The target was a bacterial N-acetyltransferase, a member of a family of enzymes that transfer acetyl groups to amines. The site lay across its amino-terminal segment and a nearby helix with its following loop. All structures and binding outcomes described here came from a prediction model, and none was measured.

Target sequence: MFDRTIETGRLILRLHQLEDFEDECALWADDRVVRHIGPPASQEECWGRLLRYIGHWALLGFGFWAVIEKRTGRFVGEVGFMDFKRQIDPPLGDVPEMGWALIPEAQGQGYASEAVAAAQNWADAHFRSRRAVCLIHPDNRASLRVAEKAGFKNPVERCYRDQPTVVLSRGMDGVS

Starting minibinder sequence: MDIVPMIVNDDGSLKIRQEIRREEFERYLEFLRERFDIYSVEPVEEDEDGERVVYVIRVKRKKR

Predicted complex (target, then binder):
Amino acid sequence: MFDRTIETGRLILRLHQLEDFEDECALWADDRVVRHIGPPASQEECWGRLLRYIGHWALLGFGFWAVIEKRTGRFVGEVGFMDFKRQIDPPLGDVPEMGWALIPEAQGQGYASEAVAAAQNWADAHFRSRRAVCLIHPDNRASLRVAEKAGFKNPVERCYRDQPTVVLSRGMDGVS
Amino acid sequence: MDIVPMIVNDDGSLKIRQEIRREEFERYLEFLRERFDIYSVEPVEEDEDGERVVYVIRVKRKKR
Repeated sequence: MFDRTIETGRLILRLHQLEDFEDECALWADDRVVRHIGPPASQEECWGRLLRYIGHWALLGFGFWAVIEKRTGRFVGEVGFMDFKRQIDPPLGDVPEMGWALIPEAQGQGYASEAVAAAQNWADAHFRSRRAVCLIHPDNRASLRVAEKAGFKNPVERCYRDQPTVVLSRGMDGVS
Repeated sequence: MDIVPMIVNDDGSLKIRQEIRREEFERYLEFLRERFDIYSVEPVEEDEDGERVVYVIRVKRKKR
């Protein structure tokens, strides 16, 4: 737990704890956060998500961090890598999928890029491969820009759960 | 705060605090050199047998 913390200029990235449950619910129930992802999450869905984040670290050695604003100590979102077991055709392959989400009050300050860059530095210091993907709704221009700045390239439009999504890749050998 | 596993500095350099078996550490350094330039390595803690060591490693991403 303690050995996964990342400190940046403005952020602390730390493992989720059960005490994050209410902040997790607030994040994923906010229509402005989930606008391009899906319906607002229920309390039951957030509980499952929180346990999955903790379990993913414990069992697989990687996962998501809670993102804390250093100045205030506030929870402002999450960032990380996961094997979501996406049911998508064609399959994504055996690569971790990166994701991030911030509360609306924390958006527009470069926090997403700062958090993504920090998580990528951790990945580069721990993963044998730098290969990763992210899936972003095509209308989510802010997240597409964060992904591009983080080195995700080669957008491919797909369909997932009857919604358009753009799959971007990082660290691909020979550029596929 | 001061003992966190990774600090990302404003200039893009990293301070990594890594606990690892002494016998595995050289392999870890070789792995890091593939992606980073290493500026310093310092052992800072050991278990009572000296088999696991905490290293502080200062690196910066290689420019491309």

The binder's first strand paired its backbone with target Thr5 and Glu7, while its helix and other strands met the target between Asn121 and Arg130. Each candidate carried swaps in the binder and was compared with the current lead, initially the starting design.

Changing Val4 to Gln and Phe31 to Leu was predicted to leave a far weaker binder. Val4, on the first strand, had touched target Thr5, and the helical Phe31 had covered target Ala125, His126 and Phe127. The candidate could not be placed reliably. Losing the broad aromatic face was a plausible cause, although neither swap was isolated.

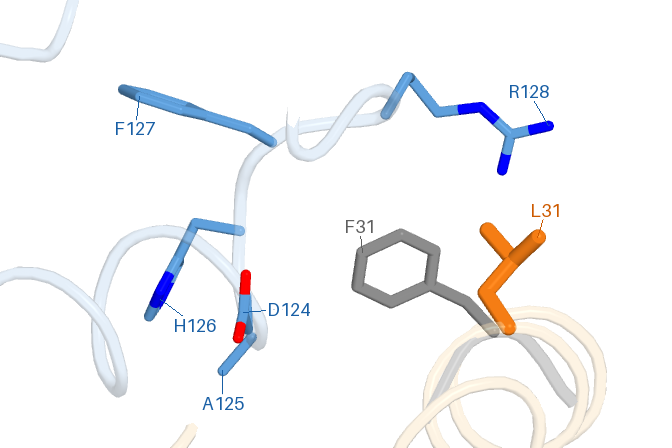
Phe31 to Leu, overlaid on the earlier pose beside target Asp124 to Arg128, with the old side chain gray, the new one orange and target residues blue. These views use one predicted model apiece and draw its polar contacts as dashes; the description keeps to bonds found in a majority of the models.

Calculations indicated that Pro5 to His, Leu14 to Phe and Arg35 to Met were together about neutral toward complex formation, and the lead stood. His5 hydrogen-bonded to target Thr5, while Phe14, on the second strand, still rested against target Asn121. Met35, on the helix, gave up arginine's hydrogen bonds to the backbone of target Asp124, Phe127 and Arg128. A new salt bridge between binder Asp2 and target Arg4 may have compensated.

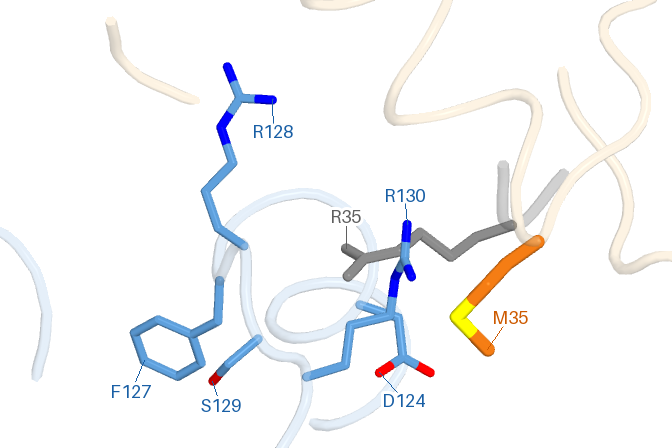
Arg35 to Met beside target Asp124 and Phe127 to Arg130.

In simulations, the Pro5 to Leu variant was predicted to bind far less favorably than the current lead. Proline had lain against target Asp3, Arg4 and Thr5, whereas leucine yielded no dependable complex. A branched, greasy side chain may have suited this polar stretch poorly.

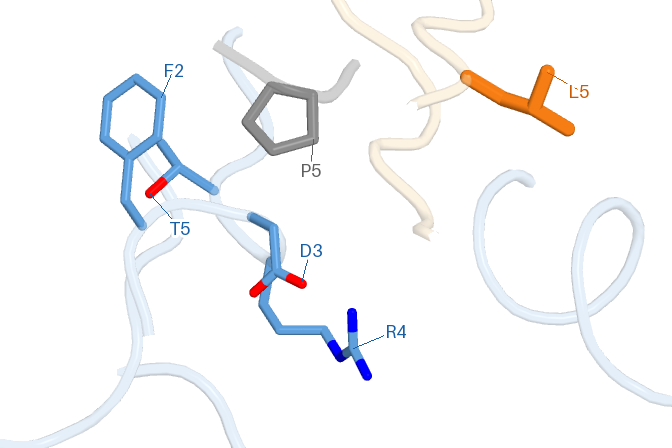
Pro5 to Leu, overlaid on the earlier pose near target Phe2 to Thr5.

With Leu14 to Ile and Arg35 to Met, predicted recognition of the target was much poorer, and the binder's position became uncertain. Since Met35 had been tolerated in other company, suspicion fell on Ile14, whose branching next to the backbone might have spoiled the fit against target Asn121.

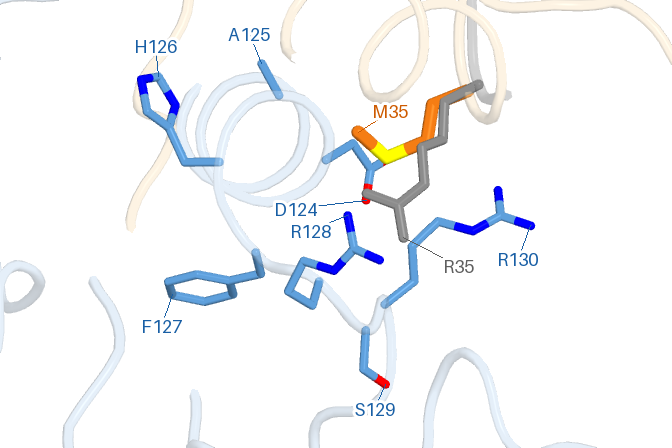
Arg35 to Met, overlaid on the earlier pose along target Asp124 to Arg130.

For Leu32 to His, the model expected binding to fall sharply. This helical leucine had sat against target Ala125, and no convincing arrangement emerged without it. A polar ring was probably a poor partner for alanine's methyl group.

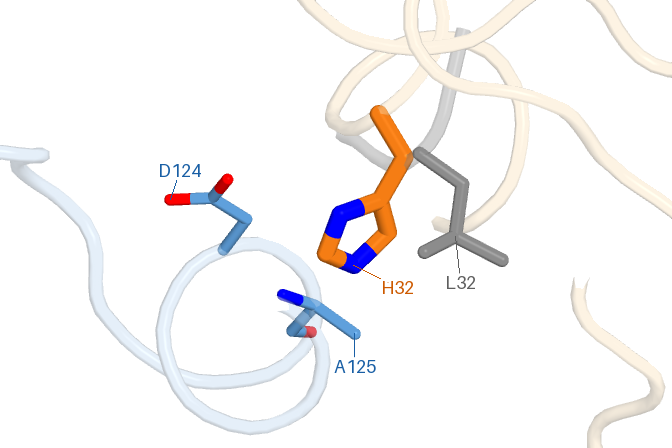
Leu32 to His near target Asp124 and Ala125.

Swapping Ile3 to Ser and Arg64 to Asp gave a stronger predicted binder, which became the lead. Neither position, one in the first strand and one at the chain's end, touched the target steadily before or after. Binder Arg35 no longer sat close to the like charge of target Arg130, but the contacts offered no firm explanation.

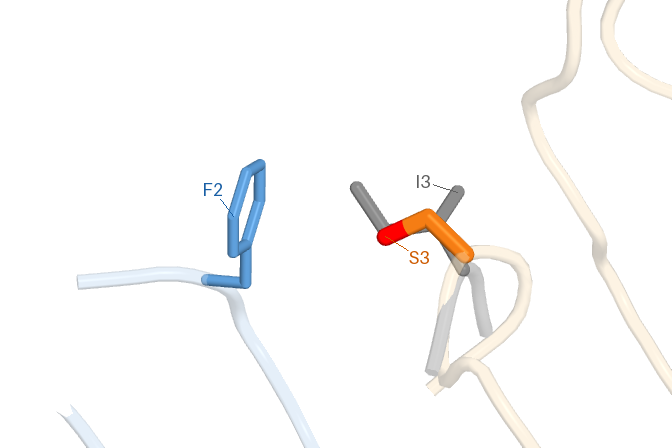
Ile3 to Ser near target Phe2.

Calculations indicated that Leu14 to Gln strongly disfavored complex formation, leaving no trustworthy model of the pair. Although its partner, target Asn121, was polar, this position seemed to need hydrophobic packing more than an amide.

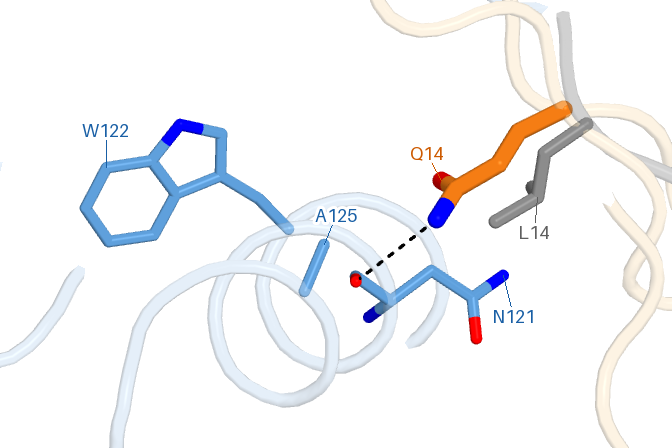
Leu14 to Gln facing target Asn121, Trp122 and Ala125.

The variant combining Pro5 to Lys and Phe36 to Leu was computed to bind far less favorably and had no well-defined placement. Lysine put a positive charge near target Arg4, and leucine removed a third-strand ring that had covered target Asp124 and Ala125. Either could have been responsible.

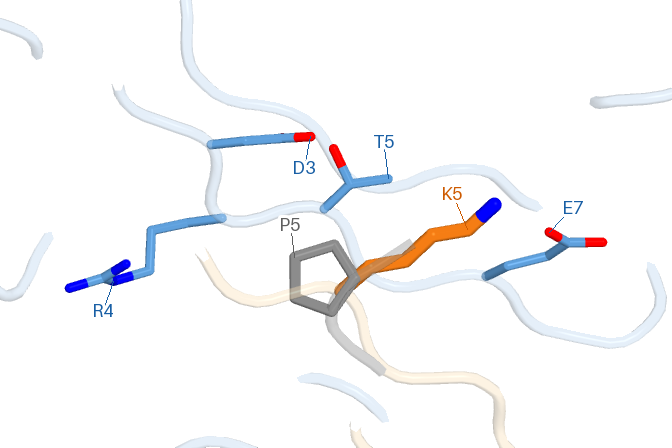
Pro5 to Lys beside target Asp3, Arg4, Thr5 and Glu7.

With Asp10 to Asn, Leu14 to Trp and Phe36 to Leu, modelled recognition was much poorer, and the complex was again unresolved. Asp10, in a loop, had only grazed target Gly9. Crowding of target Asn121 by tryptophan, or the repeated loss of the Phe36 ring, seemed likelier causes.

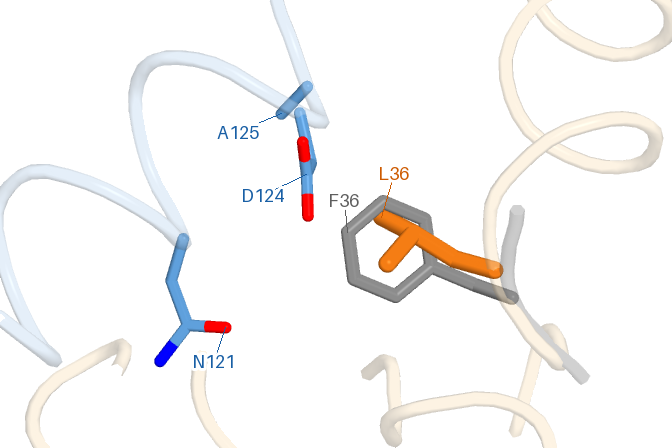
Phe36 to Leu, overlaid on the earlier pose near target Asn121, Asp124 and Ala125.

For Arg35 to Trp, the model expected a steep fall in binding and could not seat the binder with confidence. Arginine had reached the backbone of target Asp124, Phe127 and Arg128. As flexible methionine had once been accommodated without those hydrogen bonds, tryptophan's rigid bulk may have mattered too.

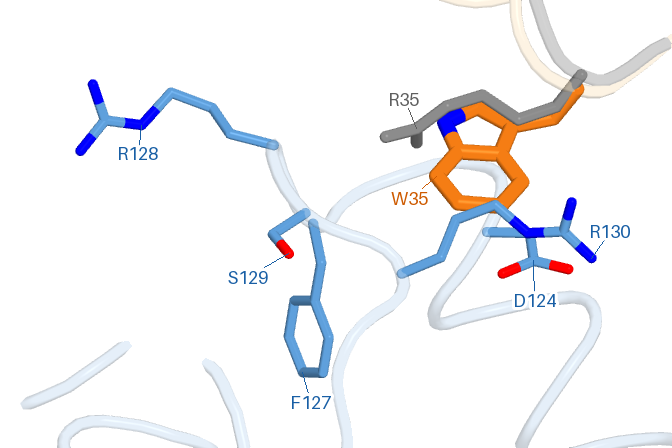
Arg35 to Trp, overlaid on the earlier pose near target Asp124 and Phe127 to Arg130.

Swapping Pro5 to Ser produced a stronger predicted binder and a new lead. Serine packed only on target Thr5, but binder Met1 now met target Phe2 and Arg4, and binder Asp2 formed a backbone hydrogen bond with that arginine. Releasing proline's constraint may have let the strand settle along the target. Given the leucine result, the choice of replacement also seemed important.

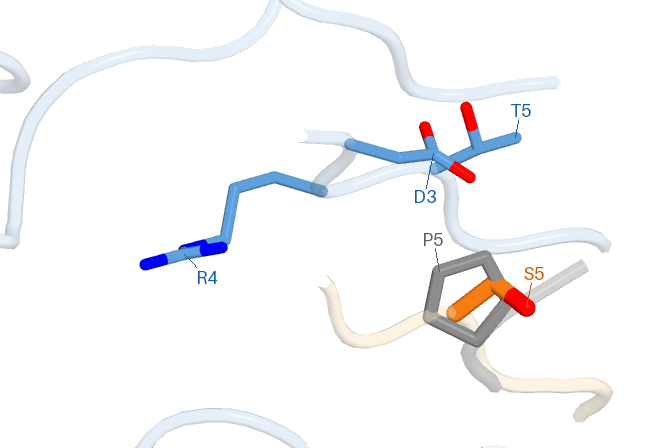
Pro5 to Ser beside target Asp3, Arg4 and Thr5.

Calculations found Val4 to Leu roughly neutral toward complex formation, so it was not adopted. Leucine kept valine's backbone pairing with target Asp3 and packing on target Trp122 and His126, adding contact with Ala125 and a backbone hydrogen bond to Trp122. Binder Gln18 and Tyr28, however, lost hydrogen bonds to target His126, perhaps cancelling the gain.

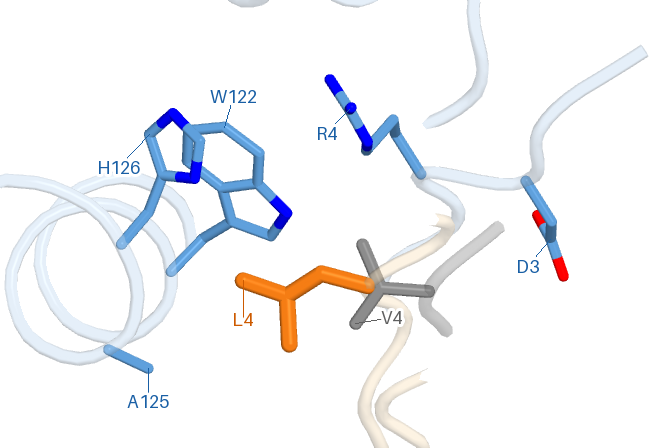
Val4 to Leu among target Asp3, Arg4, Trp122, Ala125 and His126.

In simulations, the variant with Met6 to Ile and Gln18 to Val was predicted to bind less favorably than the current lead. Isoleucine preserved the strand pairing but lost methionine's contact with target Ile6, while Val18, on the second strand, could not hydrogen-bond to target His126. The binder's first two residues also let go of the target. The cost could not be assigned to one swap.

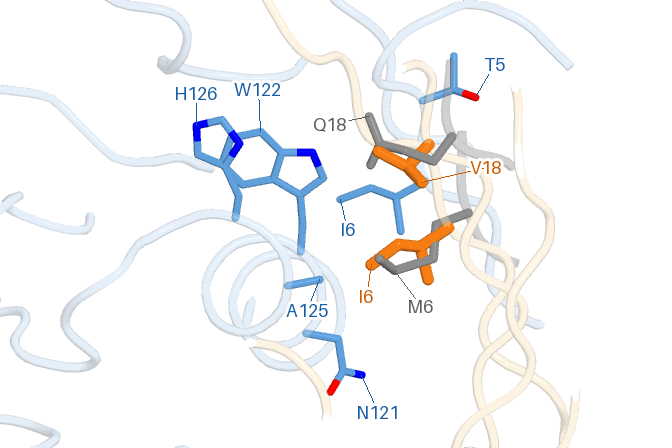
Met6 to Ile and Gln18 to Val near target Thr5, Ile6, Asn121, Trp122, Ala125 and His126.

With Leu14 to Val and Tyr28 to Met, predicted recognition was much poorer. Val14 still touched target Asn121, but binder Arg61 lost its hydrogen bond to that residue. The helical Tyr28 had hydrogen-bonded to target His126 and the backbone of Ala125, whereas methionine, lacking a hydroxyl, merely brushed them. Both swaps may have contributed.

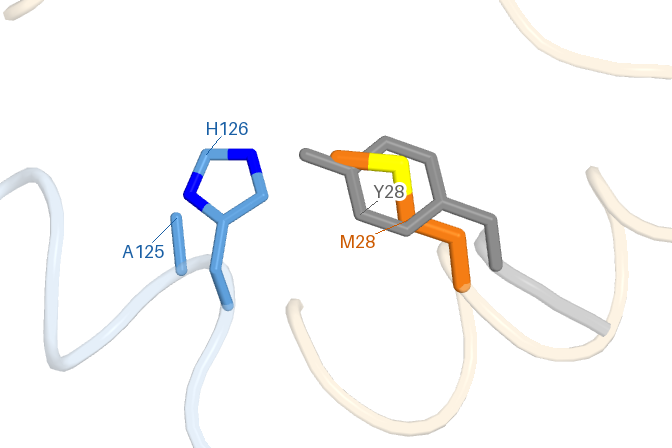
Tyr28 to Met beside target Ala125 and His126.

For Val4 to Leu, Glu19 to Phe and Arg58 to Asn, the model expected binding to rise, and this candidate became the lead. Leu4 again lay against target Trp122, Ala125 and His126. Phe19, on the second strand, gained contact with target Met1, while position 58, on the fourth, made no steady contact either way. Binder Ser5 also hydrogen-bonded to target Asp3. Because Leu4 alone had been neutral, the new aromatic packing was a plausible, though unproven, source of the gain.

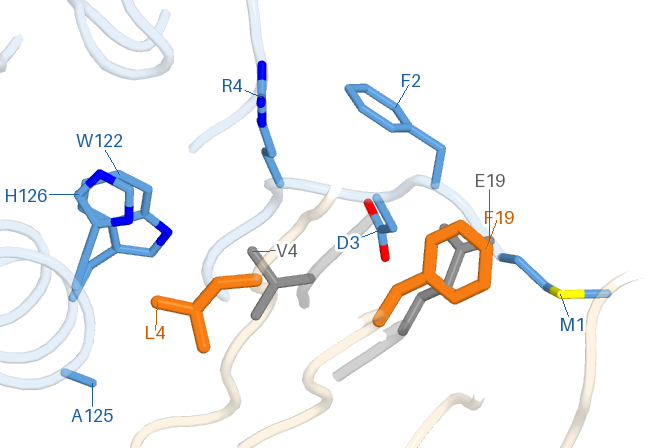
Val4 to Leu and Glu19 to Phe with target Met1 to Arg4, Trp122, Ala125 and His126.

Swapping Asp47 to Glu and Val54 to Phe left a weaker predicted binder. The original residues, in a loop and the fourth strand, had both touched target Met1, and neither replacement did so steadily. Binder Phe19 lost that contact too, and Leu4 and Ser5 lost hydrogen bonds to target Asp3. The larger side chains may have displaced the target's terminus.

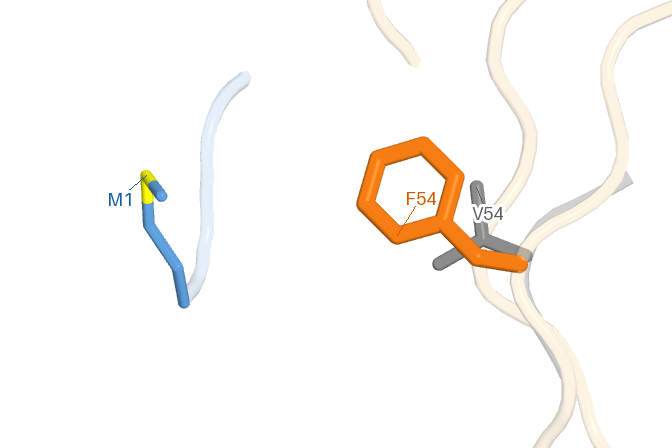
Val54 to Phe near target Met1.

The best design overall therefore carried Ser3, Leu4, Ser5, Phe19, Asn58 and Asp64. It was predicted to bind far better than the starting design, through a confidently modelled interface.

Final sequence: MDSLSMIVNDDGSLKIRQFIRREEFERYLEFLRERFDIYSVEPVEEDEDGERVVYVINVKRKKD

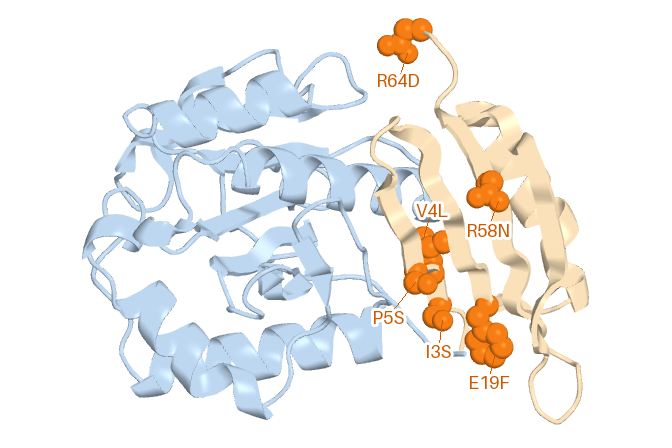
The final complex, with the target pale blue, the binder pale orange and side chains differing from the start as orange spheres.

The predictions favored a binder strand, spanning positions 4 to 8, paired with the backbone of target Asp3, Thr5 and Glu7. Along it they favored valine or leucine at 4, serine at 5 and, less certainly, methionine at 6. Against the target helix they supported leucine at 14 and 32, with phenylalanine apparently tolerated at 14, and a slender residue at 35, where arginine could hydrogen-bond to the target backbone. Binder Arg61 supplied a salt bridge to target Asp124 but was never varied. Evidence from combined swaps also favored keeping Tyr28, Phe31 and Phe36, and surrounding target Met1 with Phe19, Asp47 and Val54. The clearest predicted liabilities were leucine at 5, polar residues at 14 or 32, and tryptophan at 35.